# Nanobody mutations against an I36 family protein

The target is a peptidase inhibitor family I36 protein from Nocardia mexicana.

Target sequence: MAVASAPVIAAAPAQAALECPYPNVCFYDDSGRRTGEFNDVTSEWQNIPPGAASHGARLAYNTRNDDVAYLRFEGGKQLCLPPGQVFDLSNGTLNGIRIAKSAKCE

Starting nanobody, numbered sequentially along its chain: QVQLVESGGGLVQPGGSLRLSCAASGSDALVWIMGWYRQAPGEQRESVASMSRSGRANYADSVKGRFTISRDNAKNTVALQMNSLKPEDTAVYYCHARVVTPPYLVDYWGQGTQVTVSS

Backbone model:
Amino acid sequence: MAVASAPVIAAAPAQAALECPYPNVCFYDDSGRRTGEFNDVTSEWQNIPPGAASHGARLAYNTRNDDVAYLRFEGGKQLCLPPGQVFDLSNGTLNGIRIAKSAKCE
Amino acid sequence: QVQLVESGGGLVQPGGSLRLSCAASGSDALVWIMGWYRQAPGEQRESVASMSRSGRANYADSVKGRFTISRDNAKNTVALQMNSLKPEDTAVYYCHARVVTPPYLVDYWGQGTQVTVSS
Repeated sequence: MAVASAPVIAAAPAQAALECPYPNVCFYDDSGRRTGEFNDVTSEWQNIPPGAASHGARLAYNTRNDDVAYLRFEGGKQLCLPPGQVFDLSNGTLNGIRIAKSAKCE
Repeated sequence: QVQLVESGGGLVQPGGSLRLSCAASGSDALVWIMGWYRQAPGEQRESVASMSRSGRANYADSVKGRFTISRDNAKNTVALQMNSLKPEDTAVYYCHARVVTPPYLVDYWGQGTQVTVSS
């Protein structure tokens, strides 16, 4: 009796949603846990002070379609996170965000 | 669509050393976390060591001080230097990568490489 081998279909990779509802900019720690979300377009910085859950976040996801997020770090460095993009924030300690109506980082 | 390719397993005497290596390929997506798990026969797969893209490492208590994880973000490679090996370290070691493909986090696994520590 021949045992017919069915082709082994590799299991799909396990996946989980980043859980960042539009139109948020979300932040995550090293484990992938969401630590905060921001959605207000502002002319001023929204602070993320020491002790806040997203202070020093390691990943940022901008779900917006038409708005960039400026990220501020201790020491004054800034980065611009374009719409739809995810940035690894490993080079600094996040302490602020400002969402602007421009769709392009300048 | 990420492929993980492991190397470096083998047979070693107690007290010996091995270095495992793993390369991730097949996607431009952000390979956020890389690490190693192991599974002995009849046991559940357990985390051994992991490293975020920032360089932050985590280790199982049973390997702290003996194993060192490292990664090269430009090459998307991770390595595990295993020193002072013990028979209880015998297992299949699997490379793991957590990849960000918005809106998802996706876990990929290698095929495994056997490590056997035997006198």

All structures and binding changes here are computed predictions, not measurements.

## Across the binding loops

Problem 1. With aspartate in place of Ser54 in CDR2, does the nanobody bind more or less avidly?

Solution. Less avidly, the prediction suggests. Serine rests against the target's Ser90, whereas the variant cannot be placed reliably. Added negative charge may suit this region poorly, given the target's Asp30 and Asp88.

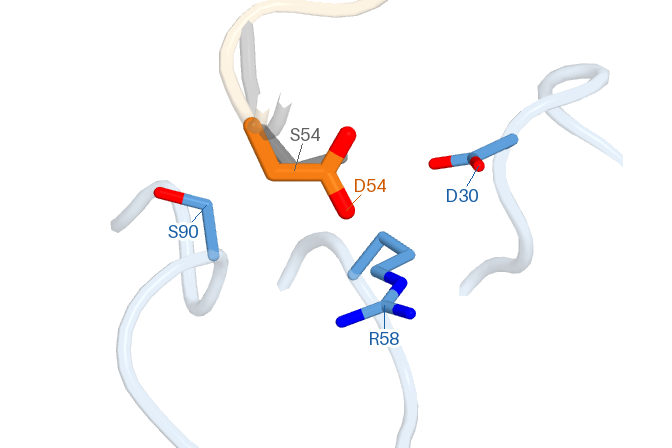
Aspartate in place of Ser54, overlaid on the earlier pose near target Asp30, Arg58 and Ser90, with the old side chain gray, the new orange and target residues blue. These views use one predicted model apiece and draw its polar contacts as dashes; only those that persist from model to model count as bonds in the text.

Problem 2. Is there any binding benefit from phenylalanine in place of Trp32, lysine in place of Arg53 and serine in place of Tyr104?

Solution. None; the set is a predicted liability. Originally, Trp32 in CDR1 covers target Asp29, Asp30, Gly32 and Leu59, Arg53 forms a salt bridge with target Asp88, and Tyr104 in CDR3 meets target Gln15. No dependable pose emerges, and no single mutation can be blamed.

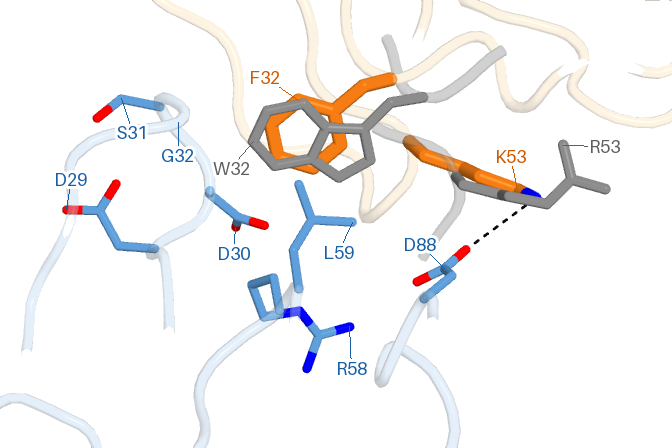
Phenylalanine in place of Trp32 and lysine in place of Arg53, with target Asp30, Leu59 and Asp88.

Problem 3. Is a variant with phenylalanine in place of both Leu30 and Leu105, and arginine in place of Tyr104, affinity-enhancing, affinity-reducing or neutral?

Solution. Affinity-reducing, by prediction. In the baseline, still the starting design, Leu30 touches target Asp88, while Leu105 touches target Leu18 and forms a backbone hydrogen bond with target Ala16. The variant's placement is too uncertain to show what replaces these contacts.

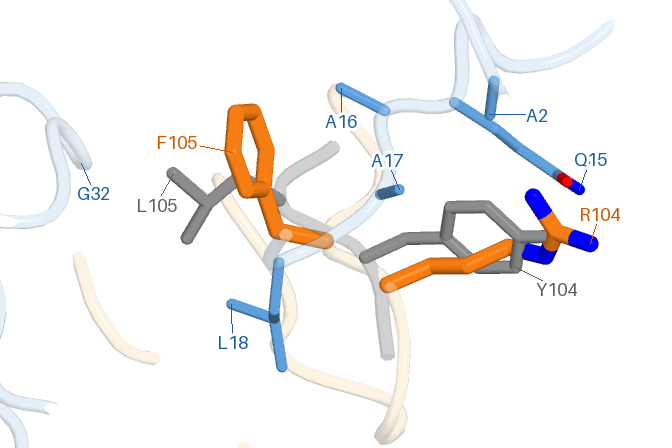
Phenylalanine in place of Leu105 and arginine in place of Tyr104, with target Gln15, Ala16 and Leu18.

## The CDR3 tip and its surroundings

Problem 4. If built, would a variant with leucine in place of Pro102 outbind the baseline?

Solution. Most likely, by prediction, and it becomes the baseline. Both residues lie against target Tyr61 and Val86, a hydrophobic patch that leucine may fill more comfortably. Other contacts shift too: the binder's Trp32 gains a hydrogen bond to target Asp88 as Arg53 loses its salt bridge, so the benefit need not be local.

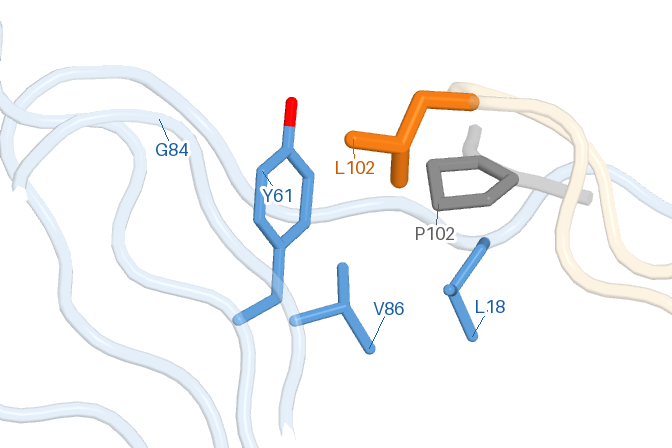
Leucine in place of Pro102, with target Tyr61 and Val86.

Problem 5. Does valine in place of Leu105 make binding more or less avid?

Solution. Less avid, the model suggests. Valine keeps the backbone bond to target Ala16 and reaches target Leu18, a contact leucine lacks in this baseline. The binder's Ser54 loses a hydrogen bond to target Asn91, but the local contacts do not explain the decline.

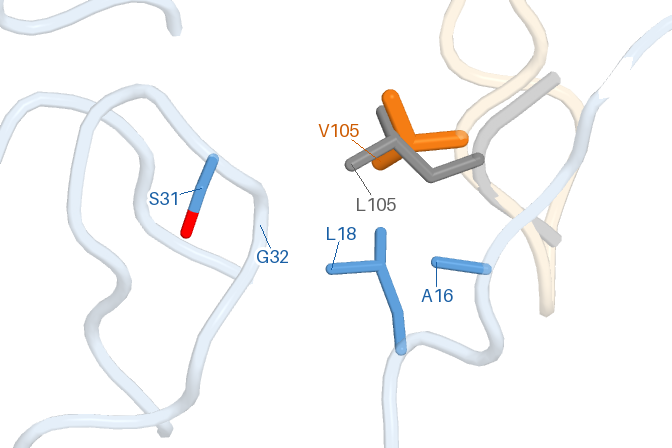
Valine in place of Leu105, with target Ala16 and Leu18.

Problem 6. Does binding benefit from tyrosine in place of Ser52, histidine in place of Asn58 and glycine in place of Leu105?

Solution. No, they are a large predicted liability, with no trustworthy pose. In the baseline's CDR2, Ser52 hydrogen-bonds to target Asp88 and Ser90, while Asn58 only grazes target Asp30. Tyrosine might crowd that area, and glycine might loosen CDR3's backbone pairing, but their effects cannot be separated.

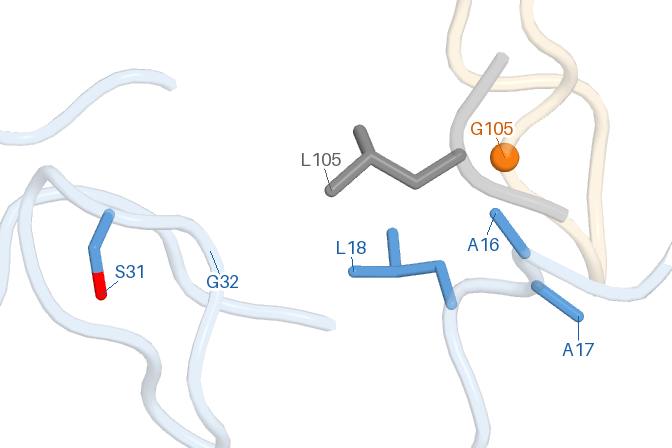
Glycine in place of Leu105, with target Ala16 and Leu18.

Problem 7. Classify tryptophan in place of Tyr104 as affinity-enhancing, affinity-reducing or neutral.

Solution. Neutral in the model, so tyrosine stays. Tryptophan preserves the contacts with target Gln15 and Ala17 and adds Ala16. Either aromatic side chain seems able to cover this stretch.

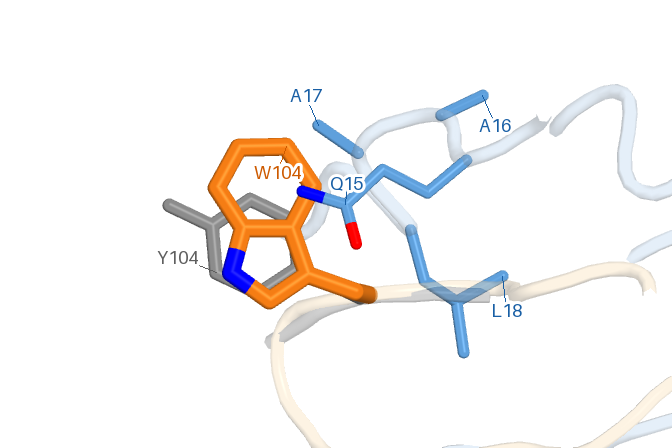
Tryptophan in place of Tyr104, with target Gln15, Ala16 and Ala17.

Problem 8. Would methionine in place of Leu105 beat the baseline at binding?

Solution. Probably not; it is predicted to fall short. Like valine, methionine holds the backbone bond to target Ala16 and touches target Leu18. However, the binder's Trp32, Ser52 and Arg53 all lose hydrogen bonds to target Asp88, which may outweigh the added packing.

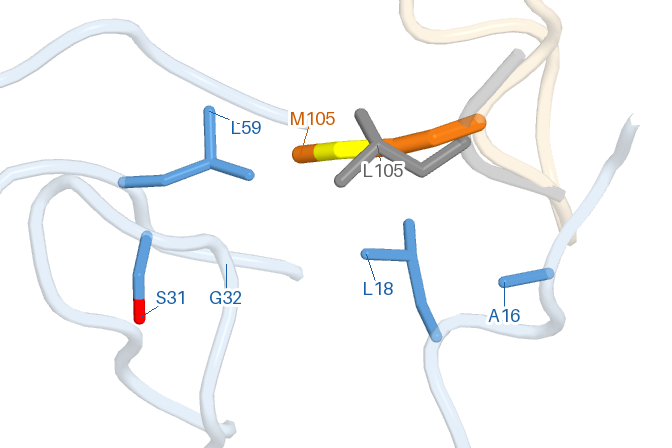
Methionine in place of Leu105, with target Ala16, Leu18 and Leu59.

Problem 9. With threonine in place of Arg56, proline in place of Leu102 and phenylalanine in place of Leu105, is binding more or less avid?

Solution. More avid, by prediction, and all three enter the baseline. In CDR2, Arg56 sits near the like-charged target Arg58; threonine removes that charge and hydrogen-bonds to target Asp30. Phenylalanine keeps the backbone bond and spreads over target Leu18, Gly32 and Leu59, while the restored proline retains leucine's partners. The binder's Trp32 and Ser52 move their hydrogen bonds from target Asp88 to Asp30. Reduced repulsion and broader packing are both plausible causes, but neither is isolated.

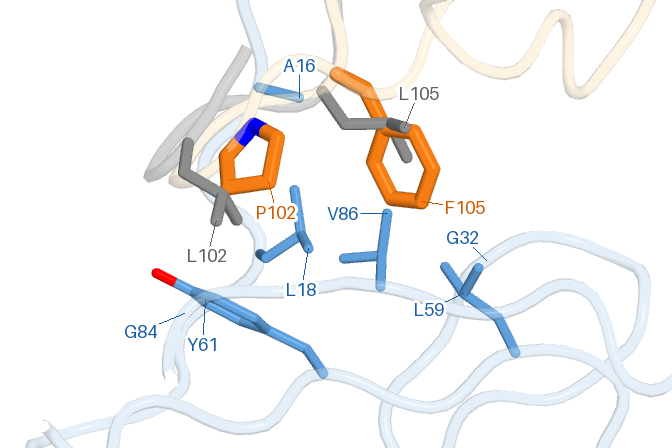
Phenylalanine in place of Leu105 and proline in place of Leu102, with target Leu18, Leu59, Tyr61 and Val86.

## Along the CDR3 strand and its neighbors

Problem 10. Is there any binding benefit from lysine in place of Asp107?

Solution. None; it is a large predicted liability. The backbone bond to target Ala14 survives, and lysine adds packing there. Elsewhere, the binder's Trp32 stops packing on target Asp30, and its Val100 leaves target Leu59. Charge reversal may unsettle the loop, though the contacts do not show how.

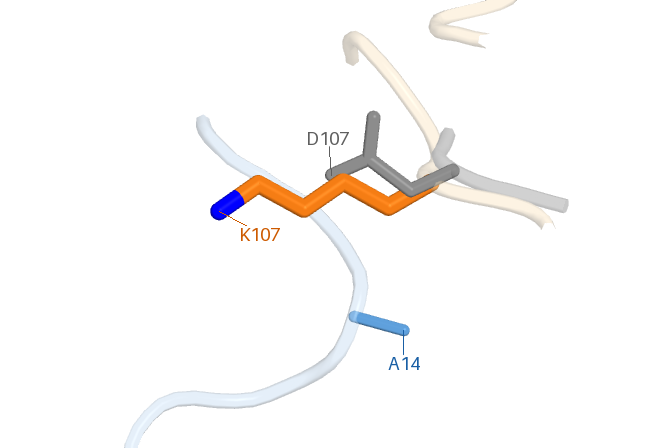
Lysine in place of Asp107, with target Ala14.

Problem 11. How should lysine in place of Arg53, valine in place of Pro103 and leucine in place of Tyr104 be classified for affinity?

Solution. Together, strongly affinity-reducing in the model. The baseline's Arg53 again pairs with target Asp88, Pro103 bonds backbone to backbone with target Leu18, and Tyr104 covers target Gln15 through Ala17. The variant finds no convincing pose. Losing proline's rigidity or tyrosine's ring could matter, but individual effects are unknown.

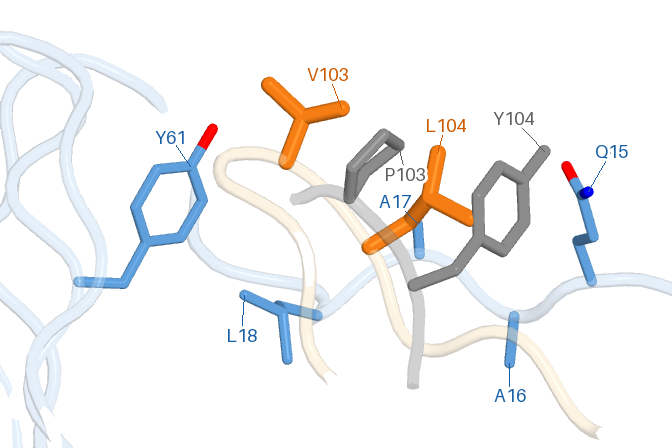
Leucine in place of Tyr104 and valine in place of Pro103, with target Gln15 through Leu18 and Tyr61.

Problem 12. If built, would a variant with methionine in place of Tyr104 outbind the baseline?

Solution. Probably not; weaker binding is expected. Of tyrosine's partners, target Gln15, Ala16 and Ala17, methionine retains only Ala17. A narrow, flexible chain apparently covers this surface less well than a ring.

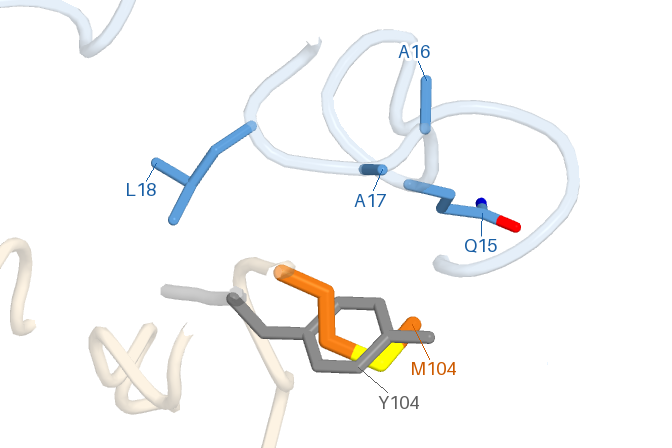
Methionine in place of Tyr104, with target Gln15, Ala16 and Ala17.

Problem 13. Does threonine in place of Val106 make the nanobody bind more or less avidly?

Solution. More avidly, the model suggests, and threonine joins the baseline. Valine contacts only target Pro13 here. Threonine keeps that contact and also packs against and hydrogen-bonds to target Gln15. It probably helps by offering a hydroxyl within nearly the same branched shape.

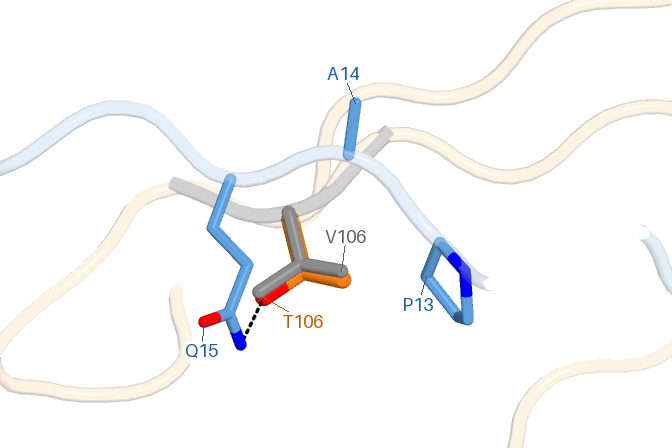
Threonine in place of Val106, with the old binder overlaid on the new pose beside target Pro13 and Gln15.

Problem 14. Does binding benefit from glutamine in place of Tyr104?

Solution. No, the predicted penalty is large. Where tyrosine covers target Gln15 through Ala17, glutamine merely brushes Ala16, Ala17 and Leu18. The binder's Thr106 also loses its contact with target Pro13 and its hydrogen bond to target Gln15, suggesting that the ring helps seat neighboring residues.

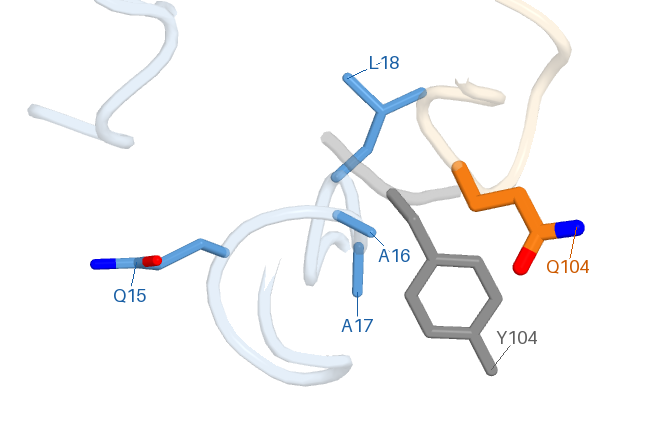
Glutamine in place of Tyr104, with target Gln15 through Leu18.

Problem 15. Classify the affinity effect of glutamate in place of Arg53, glycine in place of Ser54 and tyrosine in place of Asp107.

Solution. Strongly affinity-reducing, by prediction. Glutamate replaces the salt bridge to target Asp88 with a like-charge encounter, although it and glycine make backbone hydrogen bonds there. Target Asp30 loses its bonds to binder positions 32, 52 and 54. Tyrosine keeps the backbone bond and adds packing on target Ala14 and Gln15. The disrupted polar network is a plausible cause, but this step isolates no mutation.

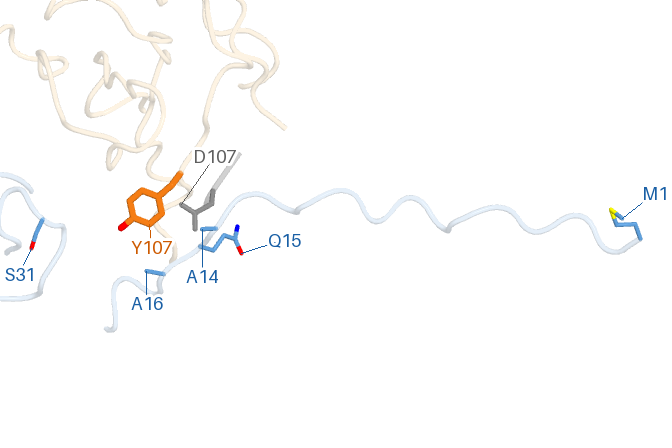
Tyrosine in place of Asp107, with target Ala14 and Gln15.

Problem 16. Would alanine in place of Val100 beat the baseline at binding?

Solution. Probably not; it is predicted to fall far short. Valine sits against target Leu59 and Val86, whereas alanine hardly reaches Val86 and misses Leu59. Removing two methyl groups likely leaves this hydrophobic patch underfilled.

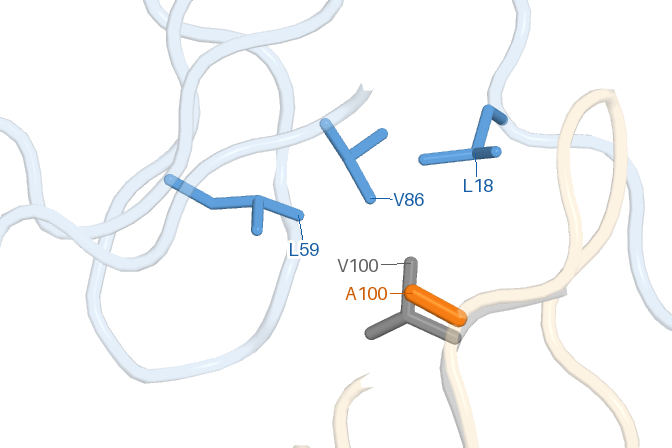
Alanine in place of Val100, with target Leu18, Leu59 and Val86.

## What this target wants

The best design comes from step 13 and differs from the start by Thr56, Phe105 and Thr106. Its predicted binding is far better, with moderate confidence in the modelled interface.

Final sequence: QVQLVESGGGLVQPGGSLRLSCAASGSDALVWIMGWYRQAPGEQRESVASMSRSGTANYADSVKGRFTISRDNAKNTVALQMNSLKPEDTAVYYCHARVVTPPYFTDYWGQGTQVTVSS

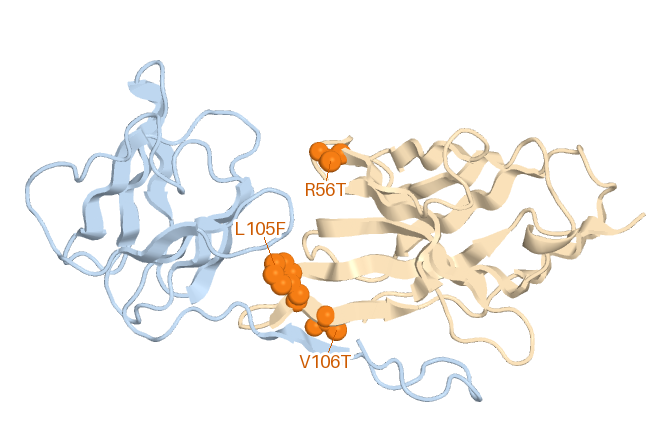
The final complex, with the target pale blue, the binder pale orange and side chains differing from the start as orange spheres.

The predictions favor a CDR3 that pairs with the target's backbone, joining binder positions 103, 105 and 107 to target Leu18, Ala16 and Ala14. Along that loop, they favor valine's bulk at 100, proline or leucine at 102, an aromatic ring at 104 and threonine at 106. Phe105 covers target Leu18 and Leu59, though it improves the prediction only alongside other mutations.

In the other loops, the favored arrangement has Trp32 and the small polar Ser52, Ser54 and Thr56 hydrogen-bonding to target Asp30, with Arg53 pairing with target Asp88.

The predictions argue against shrinking Val100, removing the ring at 104, and using aspartate at 54, valine or methionine at 105, or lysine at 107. An added local contact is no assurance of improvement when others are lost across the interface.